# An antibody Fv against a PPC domain-containing protein

The binder covers a surface of the PPC domain-containing protein made of a charged helix, a group of strands and the loops beside them. Its light chain lies over the helix and nearby loops, while its heavy chain reaches from the helix across the strands. All structures and binding effects described here are computed, and none is measured.

Target sequence: MIVIEIKDADLVEEIRRQAADAGVRNGVIVSLIGAVDRFTVSTMPSADPSADTITAYDLPGEITSAVGDIRNGTVHLHAGFGVEGDRVIGGHLHAATVGHWFARAYVQPVQE

Starting Fv: VH: QITLKESGPTLVKPTQTLTLTCTVSGFPVKFFFLHWIRQPPGKALEWLGVIKIFGEKYYNAAFMSRLTITKDNSKNQVVLTMNNMDPVDTATYYCAREELDLQVIIYWGQGTLVTVSS VL: DIQMTQSPSSLSASVGDRVTITCKASQDIKYFLAWYQQKPGKAPKLLIYDADKRATGVPDRFSGSGYGTDFTFTISSLQPEDIATYFCQQYRSKRSTFGQGTKLEIK

Structure prediction before any mutation:
Amino acid sequence: MIVIEIKDADLVEEIRRQAADAGVRNGVIVSLIGAVDRFTVSTMPSADPSADTITAYDLPGEITSAVGDIRNGTVHLHAGFGVEGDRVIGGHLHAATVGHWFARAYVQPVQE
Amino acid sequence: QITLKESGPTLVKPTQTLTLTCTVSGFPVKFFFLHWIRQPPGKALEWLGVIKIFGEKYYNAAFMSRLTITKDNSKNQVVLTMNNMDPVDTATYYCAREELDLQVIIYWGQGTLVTVSS
Amino acid sequence: DIQMTQSPSSLSASVGDRVTITCKASQDIKYFLAWYQQKPGKAPKLLIYDADKRATGVPDRFSGSGYGTDFTFTISSLQPEDIATYFCQQYRSKRSTFGQGTKLEIK
């Protein structure tokens, strides 16, 4: 298992970079903890589930859930963020700024 | 349809400031990373810089003293400003977009030739 | 900055030939390398990314390989429409760089 520390970086981009540095092109994201300053997620519109509704949230979020992997170098991550008002906002995570806080990903390498 | 279009002056005098605008359609600029790349006539591509989703910027070290990239999400535009232009800055200037989640440039504008001469 | 060096700077080949272009990085870039095709007067077109993945709609005759510092781009059977300049790009660093290009001509 490798531990990826993220600070002053984009969450998705840095997971991919550090996994590659550790020789992991395929892996499972076992746990993701921390907080982000801002995040961008997509959800499926009900009228066309093959499309994406992309939304950028310029508000801080606590990472409350994450399910994802790294497959042939591509990070695929669905995440939930606890935000002000005691709500969770989530979806397919495309980007998240880790600036004021930190994030940490625990990645288990897997055989393709 | 995803499109990017560079607009601005095609002729600039030495020492003047170049301002180029990339107007995009088919996607909102606020959700993507946008790059500027230039190509002097007959020469290699030169990466100039990137502006990320939340306004974080990275510039080519050779240009960072005179280069500014900004973005206007409401106008769906990214703007390149380059001070103190010189004839060696004559090039075709491209704006380009990364593919979501892949960190690789896939969508390019058609480019605009900027000539710097007296 | 990470420097990218392409070889050869130009080459000439016949239709049906196997063409190989190489790119060397000054530092370990893992697999964060792309190959672009640029036809005269046009913007570059992405062919290969992450060293060996073919972009959508790119013909099977185009392929890439490599890891670390040494990368190879191959056209398995050259076609007349493949006349172009080919560029590699590293994106391992936050400051991306391009190779100087390889001009490909048909005999």

Residues are numbered sequentially along each chain, without an antibody numbering scheme. Each mutant is compared with the parent sequence, meaning the best design up to that point.

## CDR-L1 and the heavy-chain loops

Heavy-chain L100Q + light-chain K30N scores below the parent sequence. Heavy-chain Gln100 rests against target His94 as the leucine does, but brings a polar amide to that contact. Light-chain Lys30 lies against target Ala20 and Asp21, whereas the shorter asparagine reaches only Ala20. Either substitution could account for the drop.

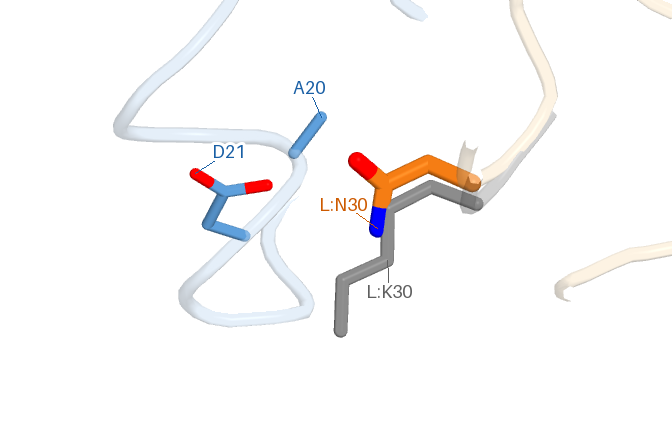
Light-chain K30N beside target Ala20 and Asp21, with the old side chain in gray, the new one in orange and target residues in blue. In every panel, a dashed line is a polar contact in that particular model; the text follows the consensus of the predictions, so the two can differ.

Light-chain Y31T is predicted to be strongly deleterious. The tyrosine spans target Ala20, Arg25 and Gly73, linking the helix to the neighboring loops. With threonine, the model cannot place the binder reliably. A short, branched side chain probably cannot cover the surface that the ring does.

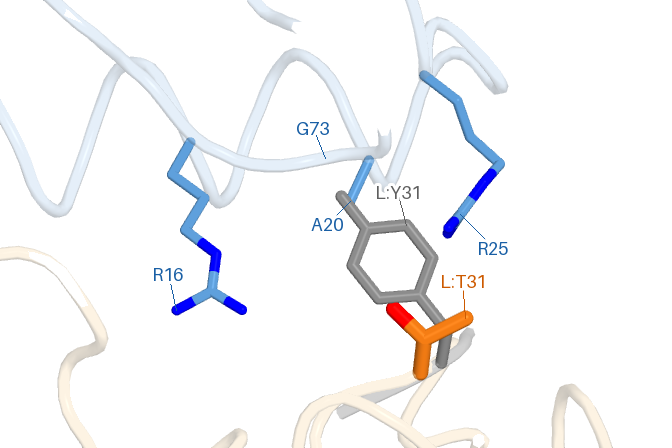
Light-chain Y31T with target Arg16, Ala20, Arg25 and Gly73.

Heavy-chain F31R + light-chain K30R scores about level with the parent sequence and is not carried forward. Heavy-chain Phe31 lies along target Ile54, Thr55 and Ala56; arginine keeps only Ile54, adding a hydrogen bond to its backbone. Light-chain Arg30 retains the contacts with target Ala20 and Asp21 and forms a salt bridge to the latter. Polar gains may offset lost packing, or both positions may simply be tolerant.

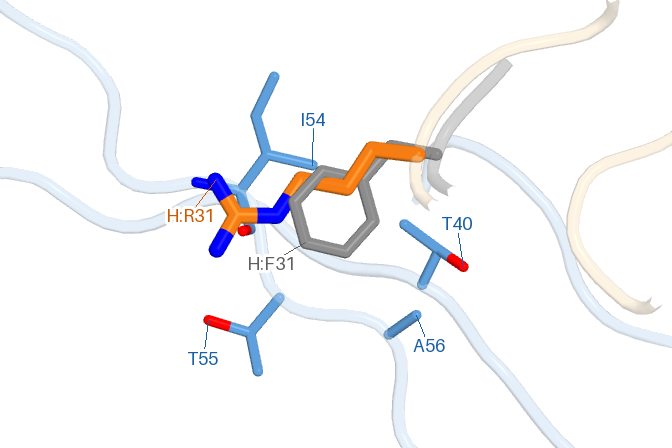
Heavy-chain F31R with target Thr40, Ile54, Thr55 and Ala56.

By the model, heavy-chain F54Y + L100N is less likely to bind. Heavy-chain Tyr54 preserves the ring's contact with target Arg38 and Phe39 and adds hydrogen bonds to Phe39 and Thr40. Heavy-chain Asn100 still meets target His94, but its neighbor Asp101 loses a hydrogen bond to that histidine. Both mutants that put an amide in place of heavy-chain Leu100 fall behind, which suggests a preference for a hydrophobic side chain, although neither isolates the substitution.

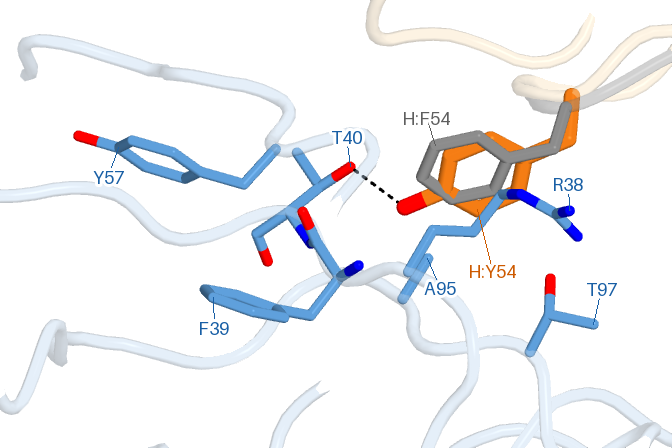
Heavy-chain F54Y with target Arg38, Phe39, Thr40 and Tyr57.

## The light chain around target Arg25

Light-chain Y31H + D52R scores far below the parent sequence. In the parent, light-chain Tyr31 leans on target Arg25 while light-chain Asp52 forms a salt bridge with it. The mutant yields no dependable complex, so the cause must be inferred. Histidine offers a smaller ring, and arginine puts a positive charge where an acid pairs with the target's arginine.

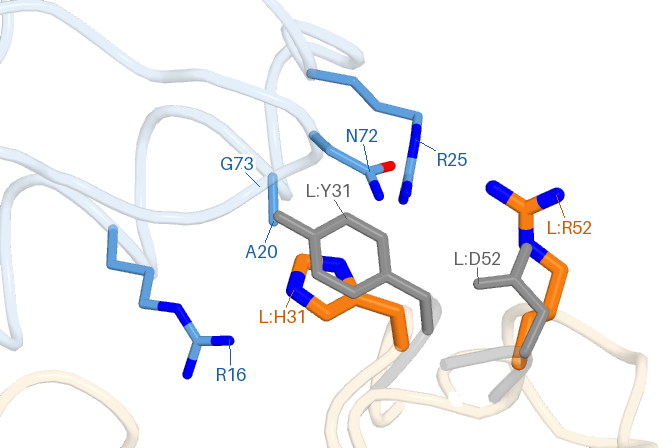
Light-chain Y31H + D52R with target Arg16, Ala20, Arg25, Asn72 and Gly73.

The substitution light-chain K53V is predicted to be deleterious. Although the lysine sits near the like charge of target Arg25, it lies against Asn72 and hydrogen-bonds to that residue's backbone and to Thr74. Valine only grazes Arg25 and Asn72, and a new contact between heavy-chain Phe32 and target Ile54 does not make up the difference. The lysine's reach and hydrogen bonds appear to outweigh any repulsion.

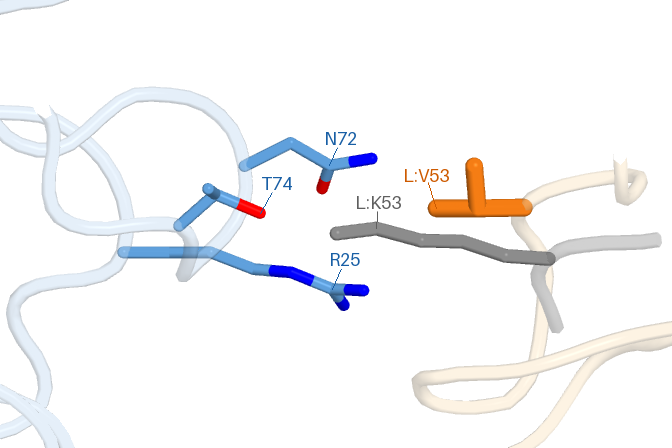
Light-chain K53V with target Arg25, Asn72 and Thr74.

With light-chain D50W, the model finds binding far less likely. The aspartate forms a salt bridge to target Arg16, and its backbone hydrogen-bonds to target Arg25. The tryptophan mutant has no clear docked position. Removing the charge and crowding the site with a bulky ring are both plausible causes.

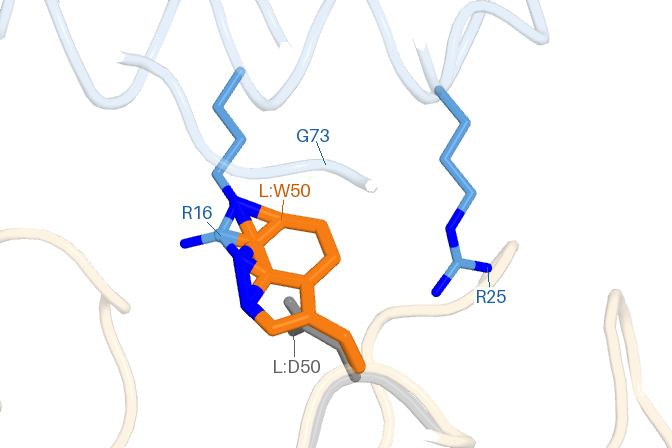
Light-chain D50W with target Arg16, Arg25 and Gly73.

Light-chain Y31A scores far below the parent sequence. Only a methyl group remains where the tyrosine meets target Ala20, Arg25 and Gly73, and the binder's placement becomes uncertain. Alanine is unlikely to clash with anything, so this result points to the loss of the tyrosine itself as the problem.

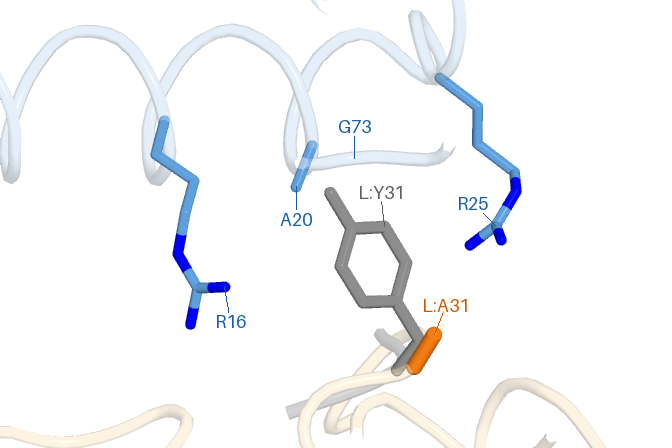
Light-chain Y31A with target Arg16, Ala20, Arg25 and Gly73.

## The face of the helix

Light-chain R92Y + K94D is predicted to be beneficial and becomes the parent sequence. Light-chain Arg92 forms a salt bridge with target Asp21 and a backbone hydrogen bond to Arg17, but also holds its charge near that arginine. Tyrosine lies against both residues and hydrogen-bonds to Asp21, plausibly relieving repulsion, while light-chain Lys30 gains a salt bridge to Asp21. Light-chain Lys94 hardly reaches target Asp8 and Arg17, and the aspartate replacing it sits near the like charge of target Glu13. This comparison alone cannot divide the credit.

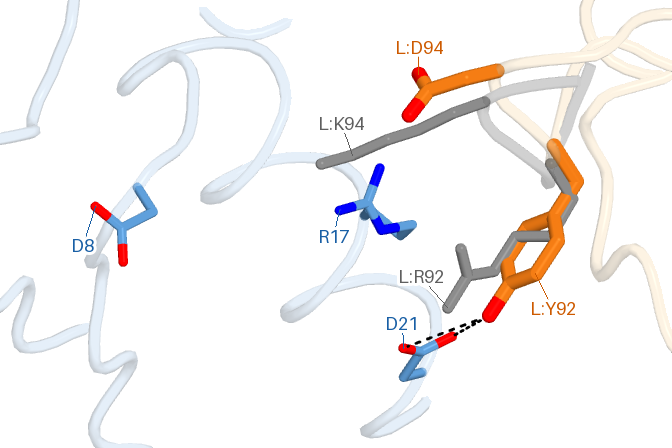
Light-chain R92Y + K94D with target Asp8, Arg17 and Asp21.

The mutant light-chain Y31N + F32D is much less likely to bind, by the model. Light-chain Phe32 covers target Arg16 and Ala20, next to the patch under light-chain Tyr31. With small polar residues at both positions, no trustworthy arrangement emerges, presumably because the aromatic packing is gone. Replacing the tyrosine alone is already very costly, so the phenylalanine's share remains unknown.

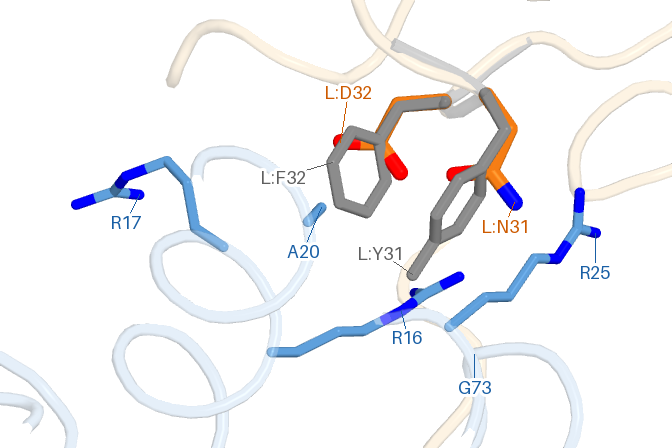
Light-chain Y31N + F32D laid onto the parent's pose, with target Arg16, Arg17, Ala20, Arg25 and Gly73.

Light-chain K30A is predicted to be neutral, and the parent sequence keeps its lysine. Alanine still touches target Ala20 but gives up Asp21, including the salt bridge, while light-chain Phe32 picks up target Arg17. The salt bridge seems dispensable, as is common for ion pairs that compete with water.

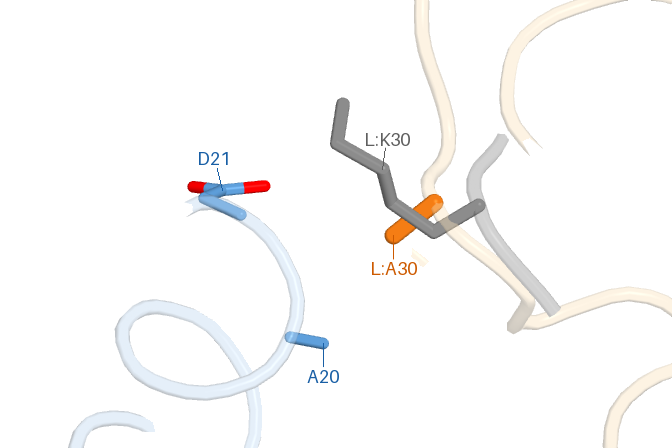
Light-chain K30A with target Ala20 and Asp21.

## The strands, Glu13 and the Asn72 loop of the target

Heavy-chain F31V + K52Y scores above the parent sequence, and both substitutions are carried forward. Heavy-chain Val31 keeps the contacts with target Ile54, Thr55 and Ala56 and adds Thr40. Heavy-chain Tyr52 replaces the lysine's salt bridge to target Glu13 with packing and a hydrogen bond.

The neighbors adjust too. Heavy-chain Ile53 meets target Thr40, heavy-chain Phe54 meets target Tyr57 and light-chain Phe32 meets target Arg17, while heavy-chain Phe33 leaves Glu13. The pair may let the heavy chain settle more closely on the strands, though neither substitution is tested alone.

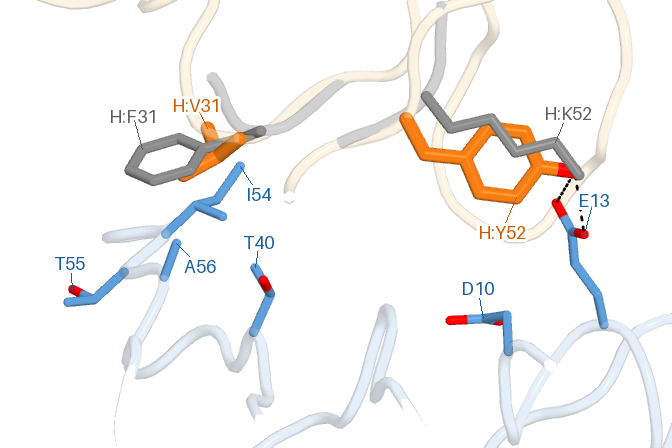
Heavy-chain F31V + K52Y with target Glu13, Thr40, Ile54, Thr55 and Ala56.

For heavy-chain I53L + light-chain K53H, the predicted effect is deleterious. The leucine contacts target Thr40 just as the isoleucine does. The histidine rests on target Asn72 and hydrogen-bonds to it, but lacks the lysine's bond to Thr74. Valine at this light-chain position loses the same bond, making it a reasonable explanation, although the heavy-chain substitution may contribute.

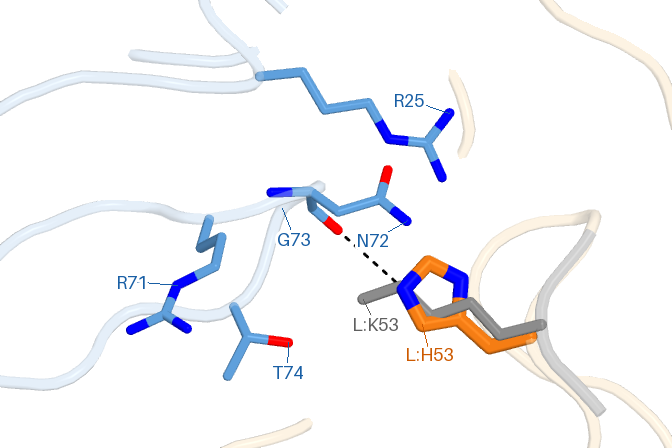
Light-chain K53H with target Arg25, Arg71, Asn72, Gly73 and Thr74.

## CDR-L2 and CDR-L3 at the charges of the helix

Light-chain D50E + Y92S scores far below the parent sequence. The model no longer settles on a binding mode, so only the old contacts offer clues. Glutamate keeps the charge that pairs with target Arg16, but its extra methylene may spoil the geometry. Serine is probably too small to cover target Arg17 and Asp21 as the tyrosine does.

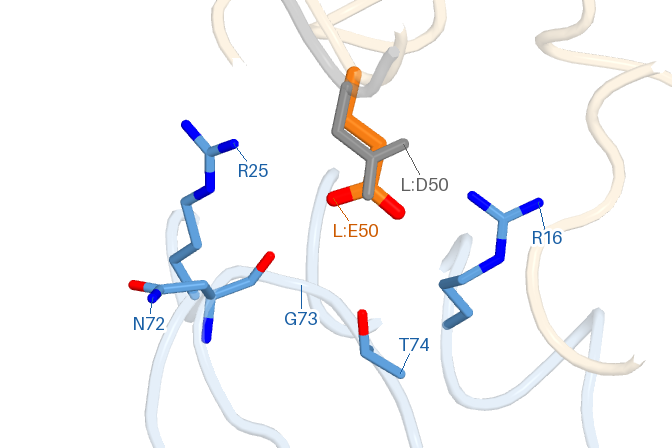
Light-chain D50E with target Arg16, Arg25, Asn72, Gly73 and Thr74.

Light-chain D94K makes binding more likely, by the model, and enters the parent sequence. The aspartate, which by this stage forms a salt bridge with target Arg17, gives way to the original lysine, which only brushes target Glu13. Light-chain Phe32 also loses its contact with Arg17. These contacts do not explain the gain. The result does suggest that R92Y is the useful half of light-chain R92Y + K94D.

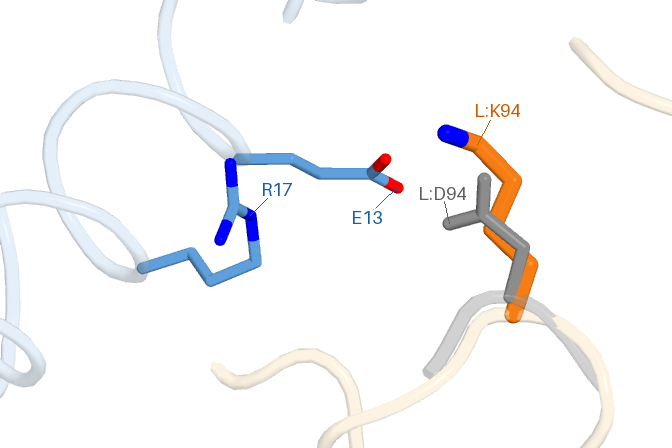
Light-chain D94K with target Glu13 and Arg17.

Light-chain Y92E scores below the parent sequence. The tyrosine's packing against target Arg17 and Asp21 disappears along with its hydrogen bond, and the glutamate places a negative charge near Asp21. With opposite charges side by side on the target, either an acid or a base here risks repulsion, which may be why a neutral ring suits the site.

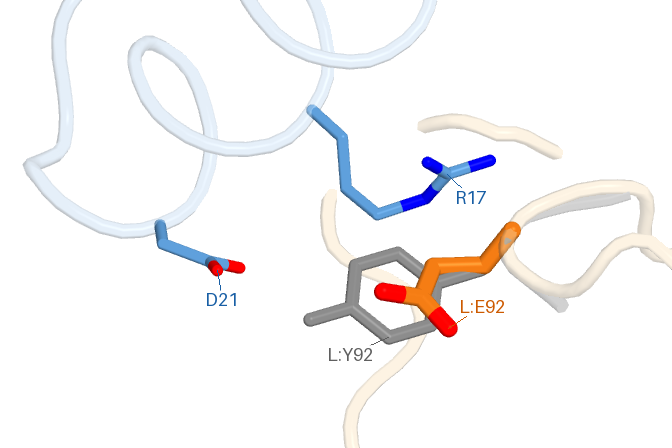
Light-chain Y92E with target Arg17 and Asp21.

## The interface as a whole

The best design carries heavy-chain F31V + K52Y and light-chain R92Y. It scores far above the starting Fv, and its interface is predicted with confidence.

Final Fv: VH: QITLKESGPTLVKPTQTLTLTCTVSGFPVKVFFLHWIRQPPGKALEWLGVIYIFGEKYYNAAFMSRLTITKDNSKNQVVLTMNNMDPVDTATYYCAREELDLQVIIYWGQGTLVTVSS VL: DIQMTQSPSSLSASVGDRVTITCKASQDIKYFLAWYQQKPGKAPKLLIYDADKRATGVPDRFSGSGYGTDFTFTISSLQPEDIATYFCQQYYSKRSTFGQGTKLEIK

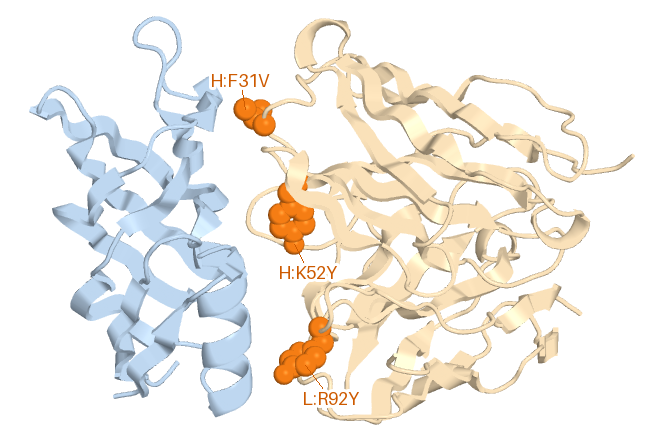
The final complex, with the target in pale blue, the binder in pale orange and the side chains that differ from the start as orange spheres.

On the light chain, the predictions favor aromatic packing over the helix, flanked by well-placed charges. The clearest requirements are Tyr31, across target Ala20, Arg25 and Gly73, and Asp50, opposite target Arg16. Light-chain position 92 prefers tyrosine to a charged residue, and position 53 a long hydrogen-bond donor that reaches target Thr74. Light-chain position 30 tolerates alanine, while position 94 does better with lysine than aspartate. Light-chain Phe32 and Asp52 are sensible to keep, though neither is varied alone.

On the heavy chain, the predictions favor Val31 on the strands together with Tyr52 at target Glu13, and probably a hydrophobic Leu100 against target His94. Heavy-chain Phe54 packs broadly on the strands, while Asp101 hydrogen-bonds to target His92 and His94 and heavy-chain Gln103 to target Arg16; these last two positions are untested.

The changes to avoid are shrinking light-chain Tyr31, putting bulk in place of light-chain Asp50, shortening light-chain Lys53 and setting an acid beside target Asp21. An added salt bridge or hydrogen bond does not by itself ensure better predicted binding on this surface.